Editing a nanobody against DNA polymerase III subunit chi

The target is bacterial DNA polymerase III subunit chi: MAEVDFYVLEGDPPPDPQQFVCRLLDTVHRRGGEVHVHVADEAAAHALDARLWSFSAGSFVPHRLVGMPGRAPVWIGWQPPAQPGEVLLNLADEVPHFFSGFRRVLELVPADPPGRDRARARYRFYRERGYPLRQHTFGGGA

The starting nanobody, numbered sequentially like the target, is: DVQLQASGGGSVQAGGSLRLSCVASQNLSSFKMMGWYRQVPGSQRERVALIYKKYTFYAGSVEGRFTISRDNAKNSIYLQMNNLKPEDSAVYYCRAGRGGSYWGQGTQVTVSS

Structure prediction before any mutation:
Amino acid sequence: MAEVDFYVLEGDPPPDPQQFVCRLLDTVHRRGGEVHVHVADEAAAHALDARLWSFSAGSFVPHRLVGMPGRAPVWIGWQPPAQPGEVLLNLADEVPHFFSGFRRVLELVPADPPGRDRARARYRFYRERGYPLRQHTFGGGA
Amino acid sequence: DVQLQASGGGSVQAGGSLRLSCVASQNLSSFKMMGWYRQVPGSQRERVALIYKKYTFYAGSVEGRFTISRDNAKNSIYLQMNNLKPEDSAVYYCRAGRGGSYWGQGTQVTVSS
């Protein structure tokens, strides 16, 4: 059964979502296993790919786009993966239908009202189906 | 603590080659991640090449020209730099560790046209 962690961004100003994602991936991949990052489309995948390579001077997050040869601790894709996995980071608007193939699902709650509404819908999806849920709050100034 | 000693820098004309070496004070077999970074004065350090387990990764600007490798028997990490360009001029740093926590001192690479 998948365990779901919601990462809630808040504060004034709130943390930058892209920077937070990069730091989260840096933390998570160091614990071992592979992380699959699900994004909305190919353009979003390329944007994250570029950002992960350069988000900080000390960054050390090896990653690949799905379809590239080899192995990496972090994979980025916008389509259903061929195989189940250990950790899914969902950066798409809806819960992907393949989420239950992962032992952990990481969800992001951005600070903007439309993004919060979509995240609230994803939270209800998991809650109504009885998945274990945990919530972690991060504030820029609070 | 792990100490990393980088060497092999120097001056070379464009189109030339250099091989950087980085010797670790501990056995490399326990390290999952190793890499080379470079820095031009006034800029942030940029990632050039990584080893993760047995797989390699490169910045787009050096792919096809640079090769990162390691030799566990010599506790060493290498960066073979071919077809060097003036924009490759920088101080090069090696990095390694279980989480990549240790840095070597820099070695200067200067490529003249």

All structures and binding effects described here come from computation, and none has been measured.

1. What does p.Tyr58Leu do in the binder's CDR2? Result: the predicted effect is neutral. An aromatic ring with a hydroxyl gives way to a smaller, purely hydrophobic side chain. Neither the starting design nor this variant settles into a reliable position on the target, so there are no contacts to compare. The starting design remains the current lead.

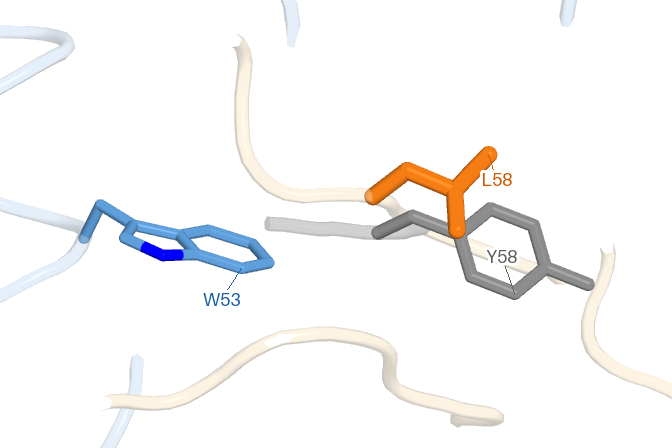
The p.Tyr58Leu edit beside target Trp53, with the old side chain in gray, the new one in orange and target residues in blue. These views use one predicted model apiece and draw its polar contacts as dashes; the text goes by what most predictions agree on, which may be fewer bonds.

2. How does a larger side chain, p.Leu50Trp, fare in CDR2? Result: it is predicted to impair binding. Tryptophan is much bulkier and more rigid than leucine and may be hard to accommodate. That is only a guess, since the placement on the target is uncertain with either residue. The binder keeps Leu50.

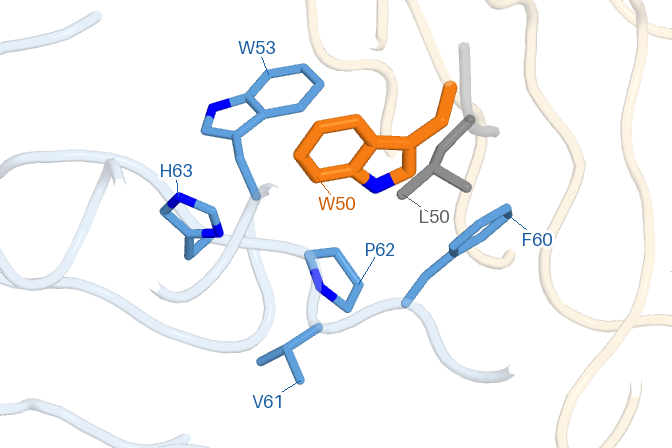
The p.Leu50Trp edit with target Trp53, Phe60, Val61, Pro62 and His63.

3. What happens with two glutamates, p.Tyr55Glu in CDR2 and p.Gly97Glu in CDR3? Result: a large predicted gain, and this variant becomes the current lead. The binder now has a well-defined position. Its Glu55 forms a salt bridge with target Arg64, rests against target Gly70 and Arg71, and hydrogen-bonds to the Arg71 backbone. A negative side chain is a natural match for this arginine-bearing patch. Binder Glu97 only grazes target Gly58. The contacts point toward Glu55, but this variant alone cannot divide the credit.

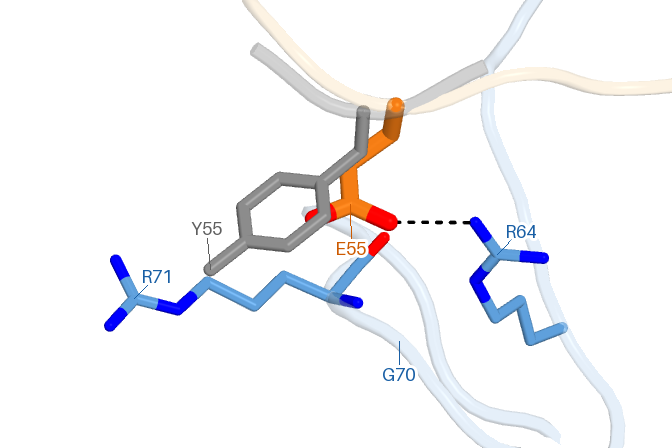
The p.Tyr55Glu edit with target Arg64, Gly70 and Arg71.

4. What about another acidic residue in CDR2, p.Phe57Asp? Result: the modelled interaction gets much weaker. In the current lead, binder Phe57 nestles among target Trp53, Phe60, Pro62, Arg64 and Ala72. With aspartate there, the binder can no longer be placed with confidence. Although an arginine is close by, this surface is largely hydrophobic, and a short, charged side chain probably cannot replace the ring that covers it. Phe57 stays.

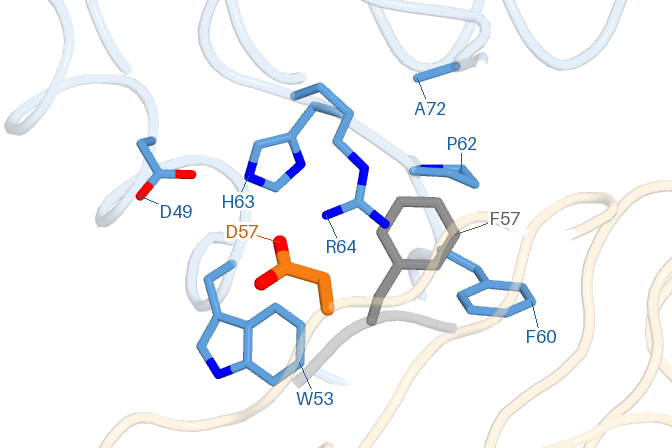
The p.Phe57Asp edit with target residues including Trp53, Phe60, Pro62, Arg64 and Ala72.

5. What is the effect of p.Arg95Leu in CDR3? Result: the edit is predicted to be harmless, though it brings no gain. Binder Arg95 donates a hydrogen bond to the backbone of target Gly58, whereas leucine has no side-chain donor and makes no lasting contact. The bond seems to contribute little, perhaps because water can satisfy the same backbone group. The current lead is unchanged.

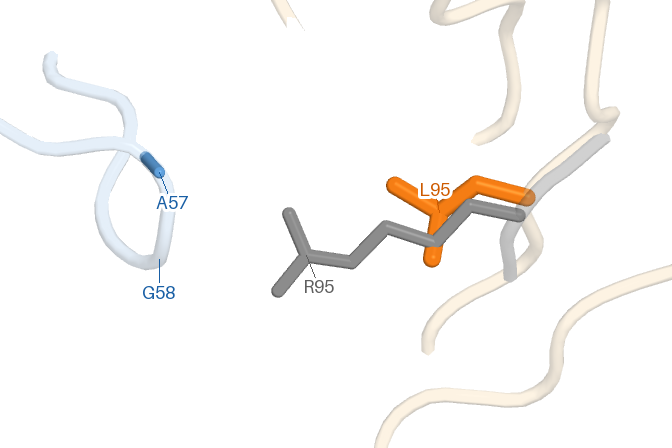
The p.Arg95Leu edit with target Ala57 and Gly58.

6. How do p.Leu50Phe in CDR2 and p.Arg95Lys in CDR3 work together? Result: predicted binding stays about level. Binder Phe50 lies against target Phe60, as the leucine does, and binder Lys95 preserves the hydrogen bond to the target Gly58 backbone. Binder Met33 also picks up a contact with target Pro62. Each new residue seems to do its predecessor's job, although opposing effects could be hidden in the pair. Neither edit is kept.

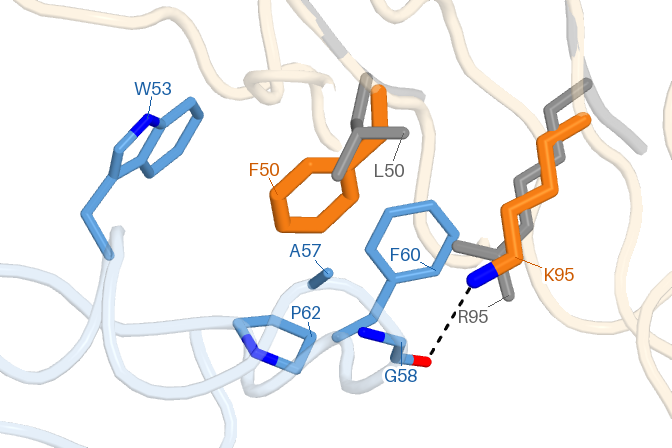
The p.Leu50Phe and p.Arg95Lys edits with target Trp53, Ala57, Gly58, Phe60 and Pro62.

7. What does a short polar side chain, p.Arg95Asn, do in CDR3? Result: there is no appreciable predicted change. Asparagine can donate hydrogen bonds, but it lacks arginine's reach, and the link to the target Gly58 backbone disappears with nothing steady in its place. Together with the leucine variant, this suggests that the interface depends on neither the charge nor the hydrogen bond at binder position 95. The current lead retains its arginine.

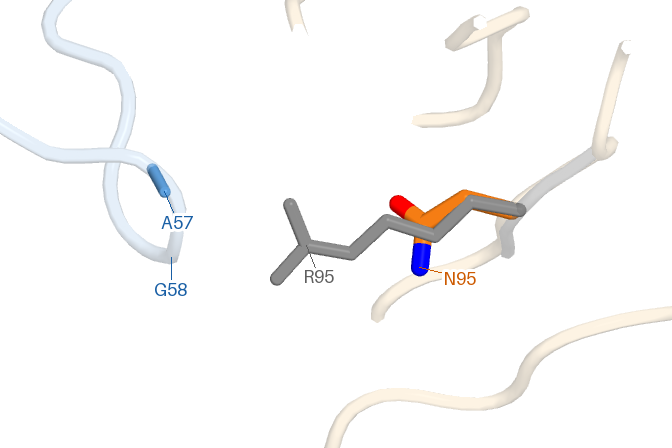
The p.Arg95Asn edit with target Ala57 and Gly58.

8. What follows from p.Glu55Val and p.Ala59Leu, both in CDR2? Result: a large predicted loss. Binder Val55 still touches target Arg71, but the salt bridge to Arg64, the contact with Gly70 and the hydrogen bond to the Arg71 backbone are gone. Binder Leu59 meets target Trp53 as the alanine does, while binder Phe57 loses touch with target Ala72. The missing polar bonds are a plausible cause, but the larger residue at position 59 could also contribute. Both edits are dropped.

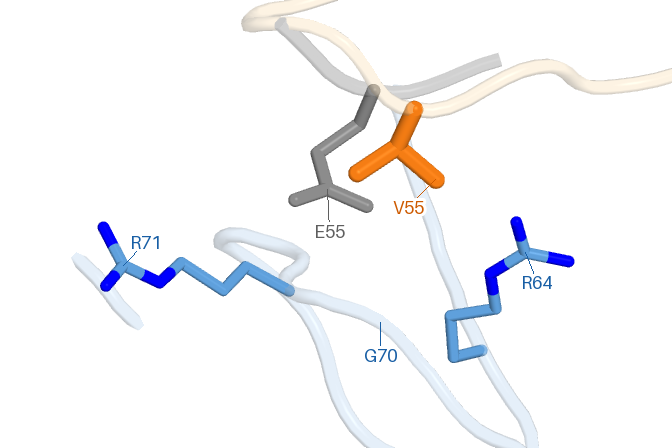
The p.Glu55Val edit with target Arg64, Gly70 and Arg71.

9. How does p.Glu55Asn fare in CDR2? Result: the predicted effect is negative. Binder Asn55 keeps the contact with target Arg71 and the hydrogen bond to its backbone, but engages neither Arg64 nor Gly70. Asparagine is both uncharged and one carbon shorter than glutamate, so either difference could explain why it misses Arg64. Holding Arg71 alone appears insufficient, and Glu55 stays.

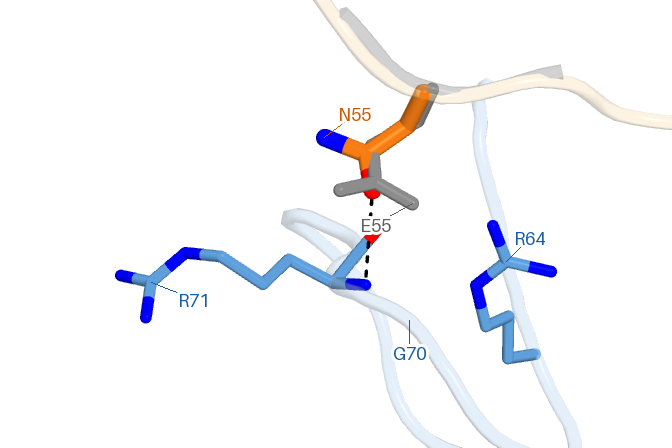
The p.Glu55Asn edit with target Arg64, Gly70 and Arg71.

10. What comes of exchanging one isomer for another with p.Leu50Ile in CDR2? Result: the edit is predicted to improve binding, and it joins the current lead. Both binder residues sit against target Phe60, so the contacts do not explain the gain. Isoleucine branches closer to the backbone, which might give a better fit against the ring or steady the binder's local structure.

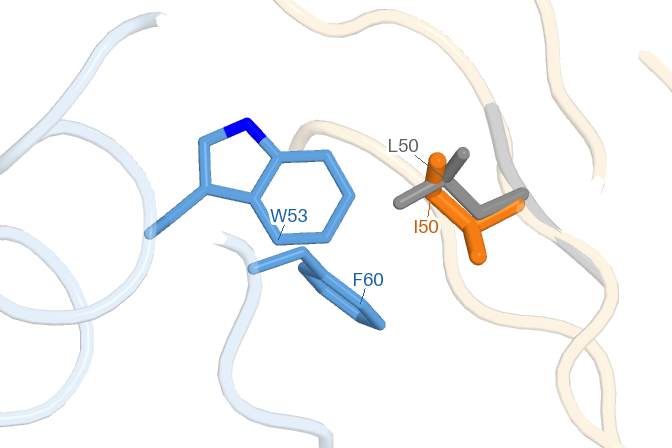
The p.Leu50Ile edit with target Trp53 and Phe60.

11. What does a bigger ring, p.Tyr52Trp, do in CDR2? Result: the modelled interaction is about as strong as before. Binder Tyr52 lies against target His29, Pro62 and Pro73, and tryptophan meets the same residues. Flat aromatic faces generally pair well with histidine and proline rings. There appears to be room for the larger side chain but no reward for its extra surface, so Tyr52 is retained.

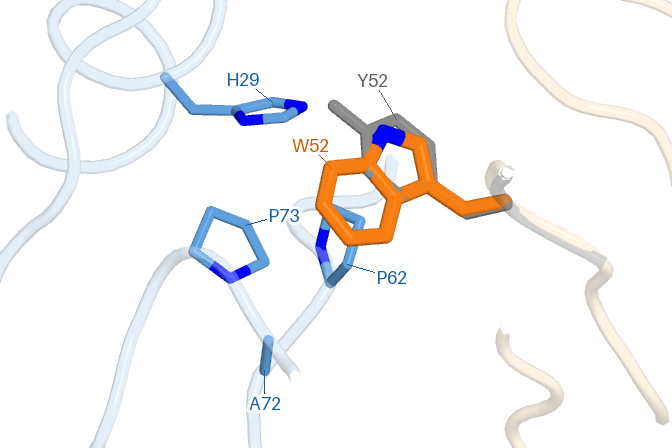
The p.Tyr52Trp edit with target His29, Pro62, Ala72 and Pro73.

12. What happens when p.Glu55Tyr restores the starting residue at this CDR2 position? Result: the edit is predicted to be very harmful. Tyrosine leans on target Arg71 but forms neither the salt bridge to Arg64 nor the backbone hydrogen bond, and it misses Gly70. Binder Tyr52 also parts from target His29. Because binder Glu97 is still present, this variant isolates position 55 and supports Glu55 as a major source of the predicted gain in variant 3. The glutamate stays.

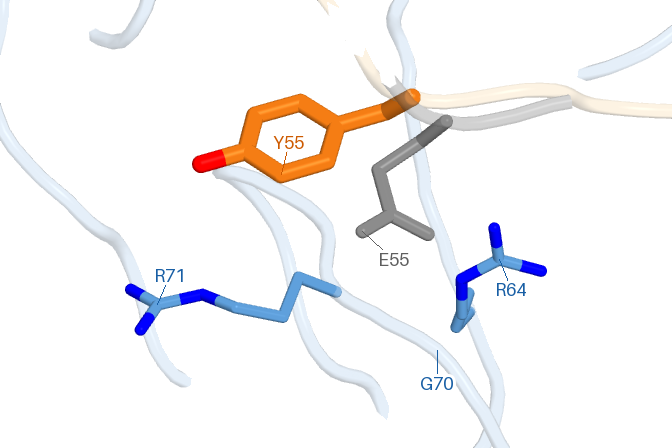
The p.Glu55Tyr edit with target Arg64, Gly70 and Arg71.

13. How does a positive charge in CDR1, p.Met33Arg, affect the design? Result: the predicted effect is negligible. Binder Met33 makes a hydrophobic contact with target Phe60. Arginine instead hydrogen-bonds to target His29 and to the Phe60 backbone, while binder Tyr52 loses its contact with target Pro73. The new bonds may simply offset the lost packing and the cost of drawing a charged group away from water. The edit is not carried forward.

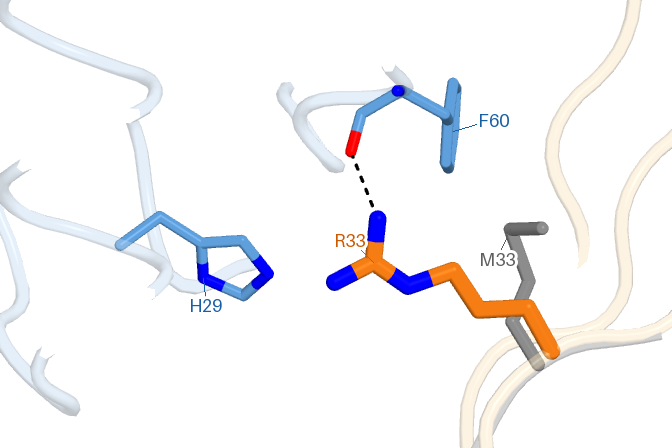
The p.Met33Arg edit with target His29 and Phe60.

14. What is the effect of removing a hydroxyl with p.Tyr52Phe in CDR2? Result: neither a gain nor a loss is predicted. Phenylalanine maintains the tyrosine's contacts with target His29, Pro62 and Pro73. Since tyrosine, tryptophan and phenylalanine all fare alike, the aromatic face is probably the useful feature at binder position 52. The current lead stays as it is.

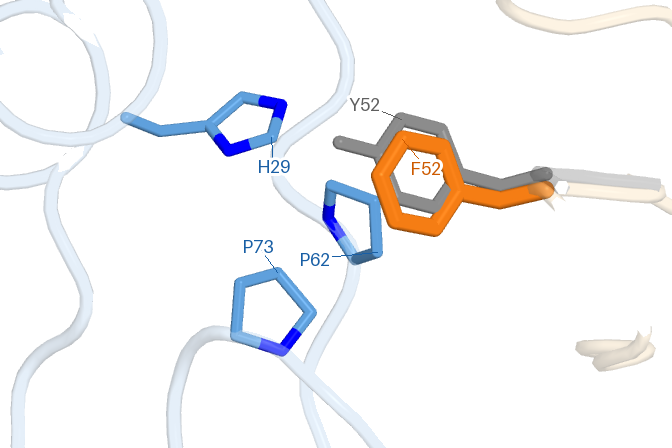
The p.Tyr52Phe edit with target His29, Pro62 and Pro73.

15. What does p.Glu55Gln, which removes the charge but keeps the length, do in CDR2? Result: it is predicted to be harmless, with no improvement. Binder Gln55 hydrogen-bonds to target Arg64 in place of the salt bridge and still holds target Arg71 through contact and a backbone hydrogen bond. The contact with target Gly70 lapses, as does that between binder Tyr52 and target Pro73. Set beside asparagine, this suggests that reaching Arg64 with a polar group matters more than carrying a charge. The current lead keeps Glu55.

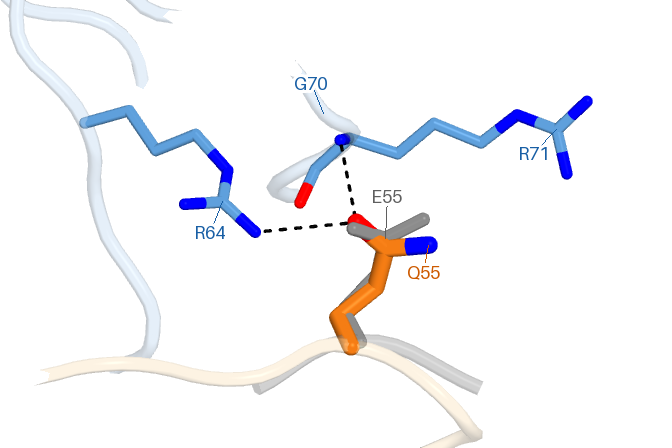
The p.Glu55Gln edit with target Arg64, Gly70 and Arg71.

16. How does an aromatic residue in CDR1, p.Met33Tyr, fare? Result: the modelled interaction gets stronger, making this variant the current lead. Binder Tyr33 rests against target Phe60, just as methionine does, so no new partner accounts for the difference. A broad, rigid ring may cover the phenylalanine better than a flexible chain and give up less freedom of movement in doing so.

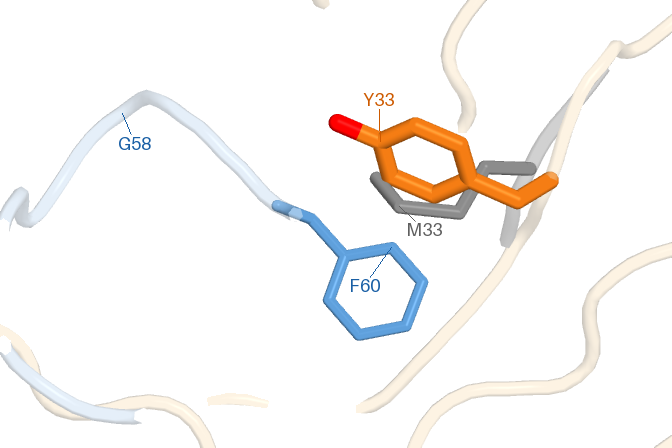
The p.Met33Tyr edit with target Gly58 and Phe60.

17. What comes of constraining the CDR2 backbone with p.Thr56Pro? Result: predicted binding is essentially unchanged. Binder residue 56 hydrogen-bonds to target Arg64 through its backbone, and the bond survives the edit. Proline has no backbone NH but retains the carbonyl, which is presumably the group involved. Binder Phe57 gains a contact with target His63, to no evident benefit. Thr56 is retained.

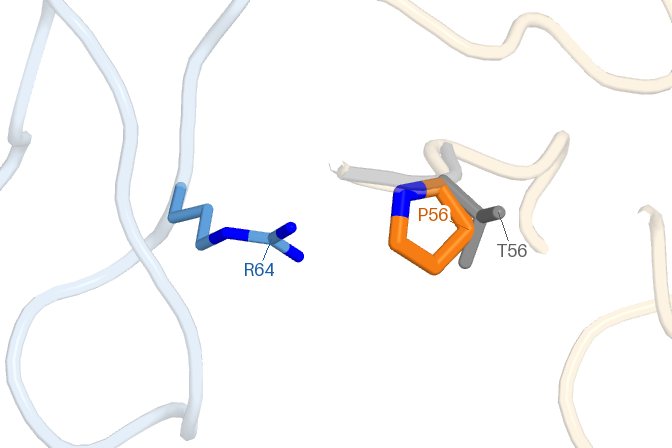
The p.Thr56Pro edit with target Arg64.

18. What does p.Tyr52Arg do in CDR2? Result: it is predicted to impair binding severely. In the current lead, binder Tyr52 touches target His29 and Pro62, whereas arginine touches only Pro62. The disruption spreads to binder Glu55, which loses its salt bridge with target Arg64, its contact with Gly70 and its hydrogen bond to the Arg71 backbone. The ring may help hold CDR2 in position, or the added positive charge may draw Glu55 away from its partners. The edit is discarded.

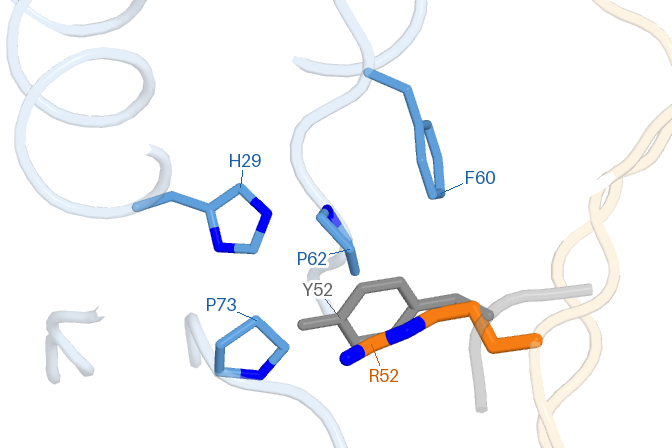
The p.Tyr52Arg edit with target His29, Phe60, Pro62 and Pro73.

The best design overall is variant 16, which carries p.Met33Tyr, p.Leu50Ile, p.Tyr55Glu and p.Gly97Glu. It shows a large predicted gain over the start and has a confidently modelled interface.

Its sequence is: DVQLQASGGGSVQAGGSLRLSCVASQNLSSFKYMGWYRQVPGSQRERVAIIYKKETFYAGSVEGRFTISRDNAKNSIYLQMNNLKPEDSAVYYCRAERGGSYWGQGTQVTVSS

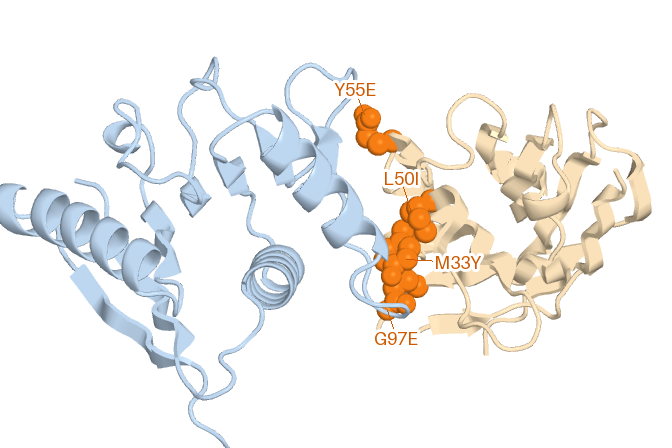
The final complex, with the target in pale blue, the binder in pale orange and side chains that differ from the start as orange spheres.

For this target, the predictions favor a binder that covers the hydrophobic surface around Trp53, Phe60 and Pro62, chiefly with CDR2. Binder Phe57 sits at the center, with Ala59 against target Trp53. Against target Phe60, the preferred binder residues are isoleucine at position 50 and tyrosine at 33. Binder position 52 suits an aromatic ring facing target His29 and Pro62. The binder's framework Arg47 also contacts target Trp53 and Phe60 and hydrogen-bonds to the backbone of Trp53, Ser56 and Ser59, though its importance is untested.

Beside that surface, the predictions favor glutamate or glutamine at binder position 55, long and polar enough to engage both target Arg64 and the Arg71 backbone. Binder positions 56 and 95 tolerate the substitutions tried, and Glu97 has no demonstrated benefit of its own. The predictions argue against aspartate at binder position 57, arginine at 52, and side chains at 55 that leave target Arg64 unpaired. Tryptophan at 50 is also disfavored, though that evidence comes from a design whose placement is uncertain.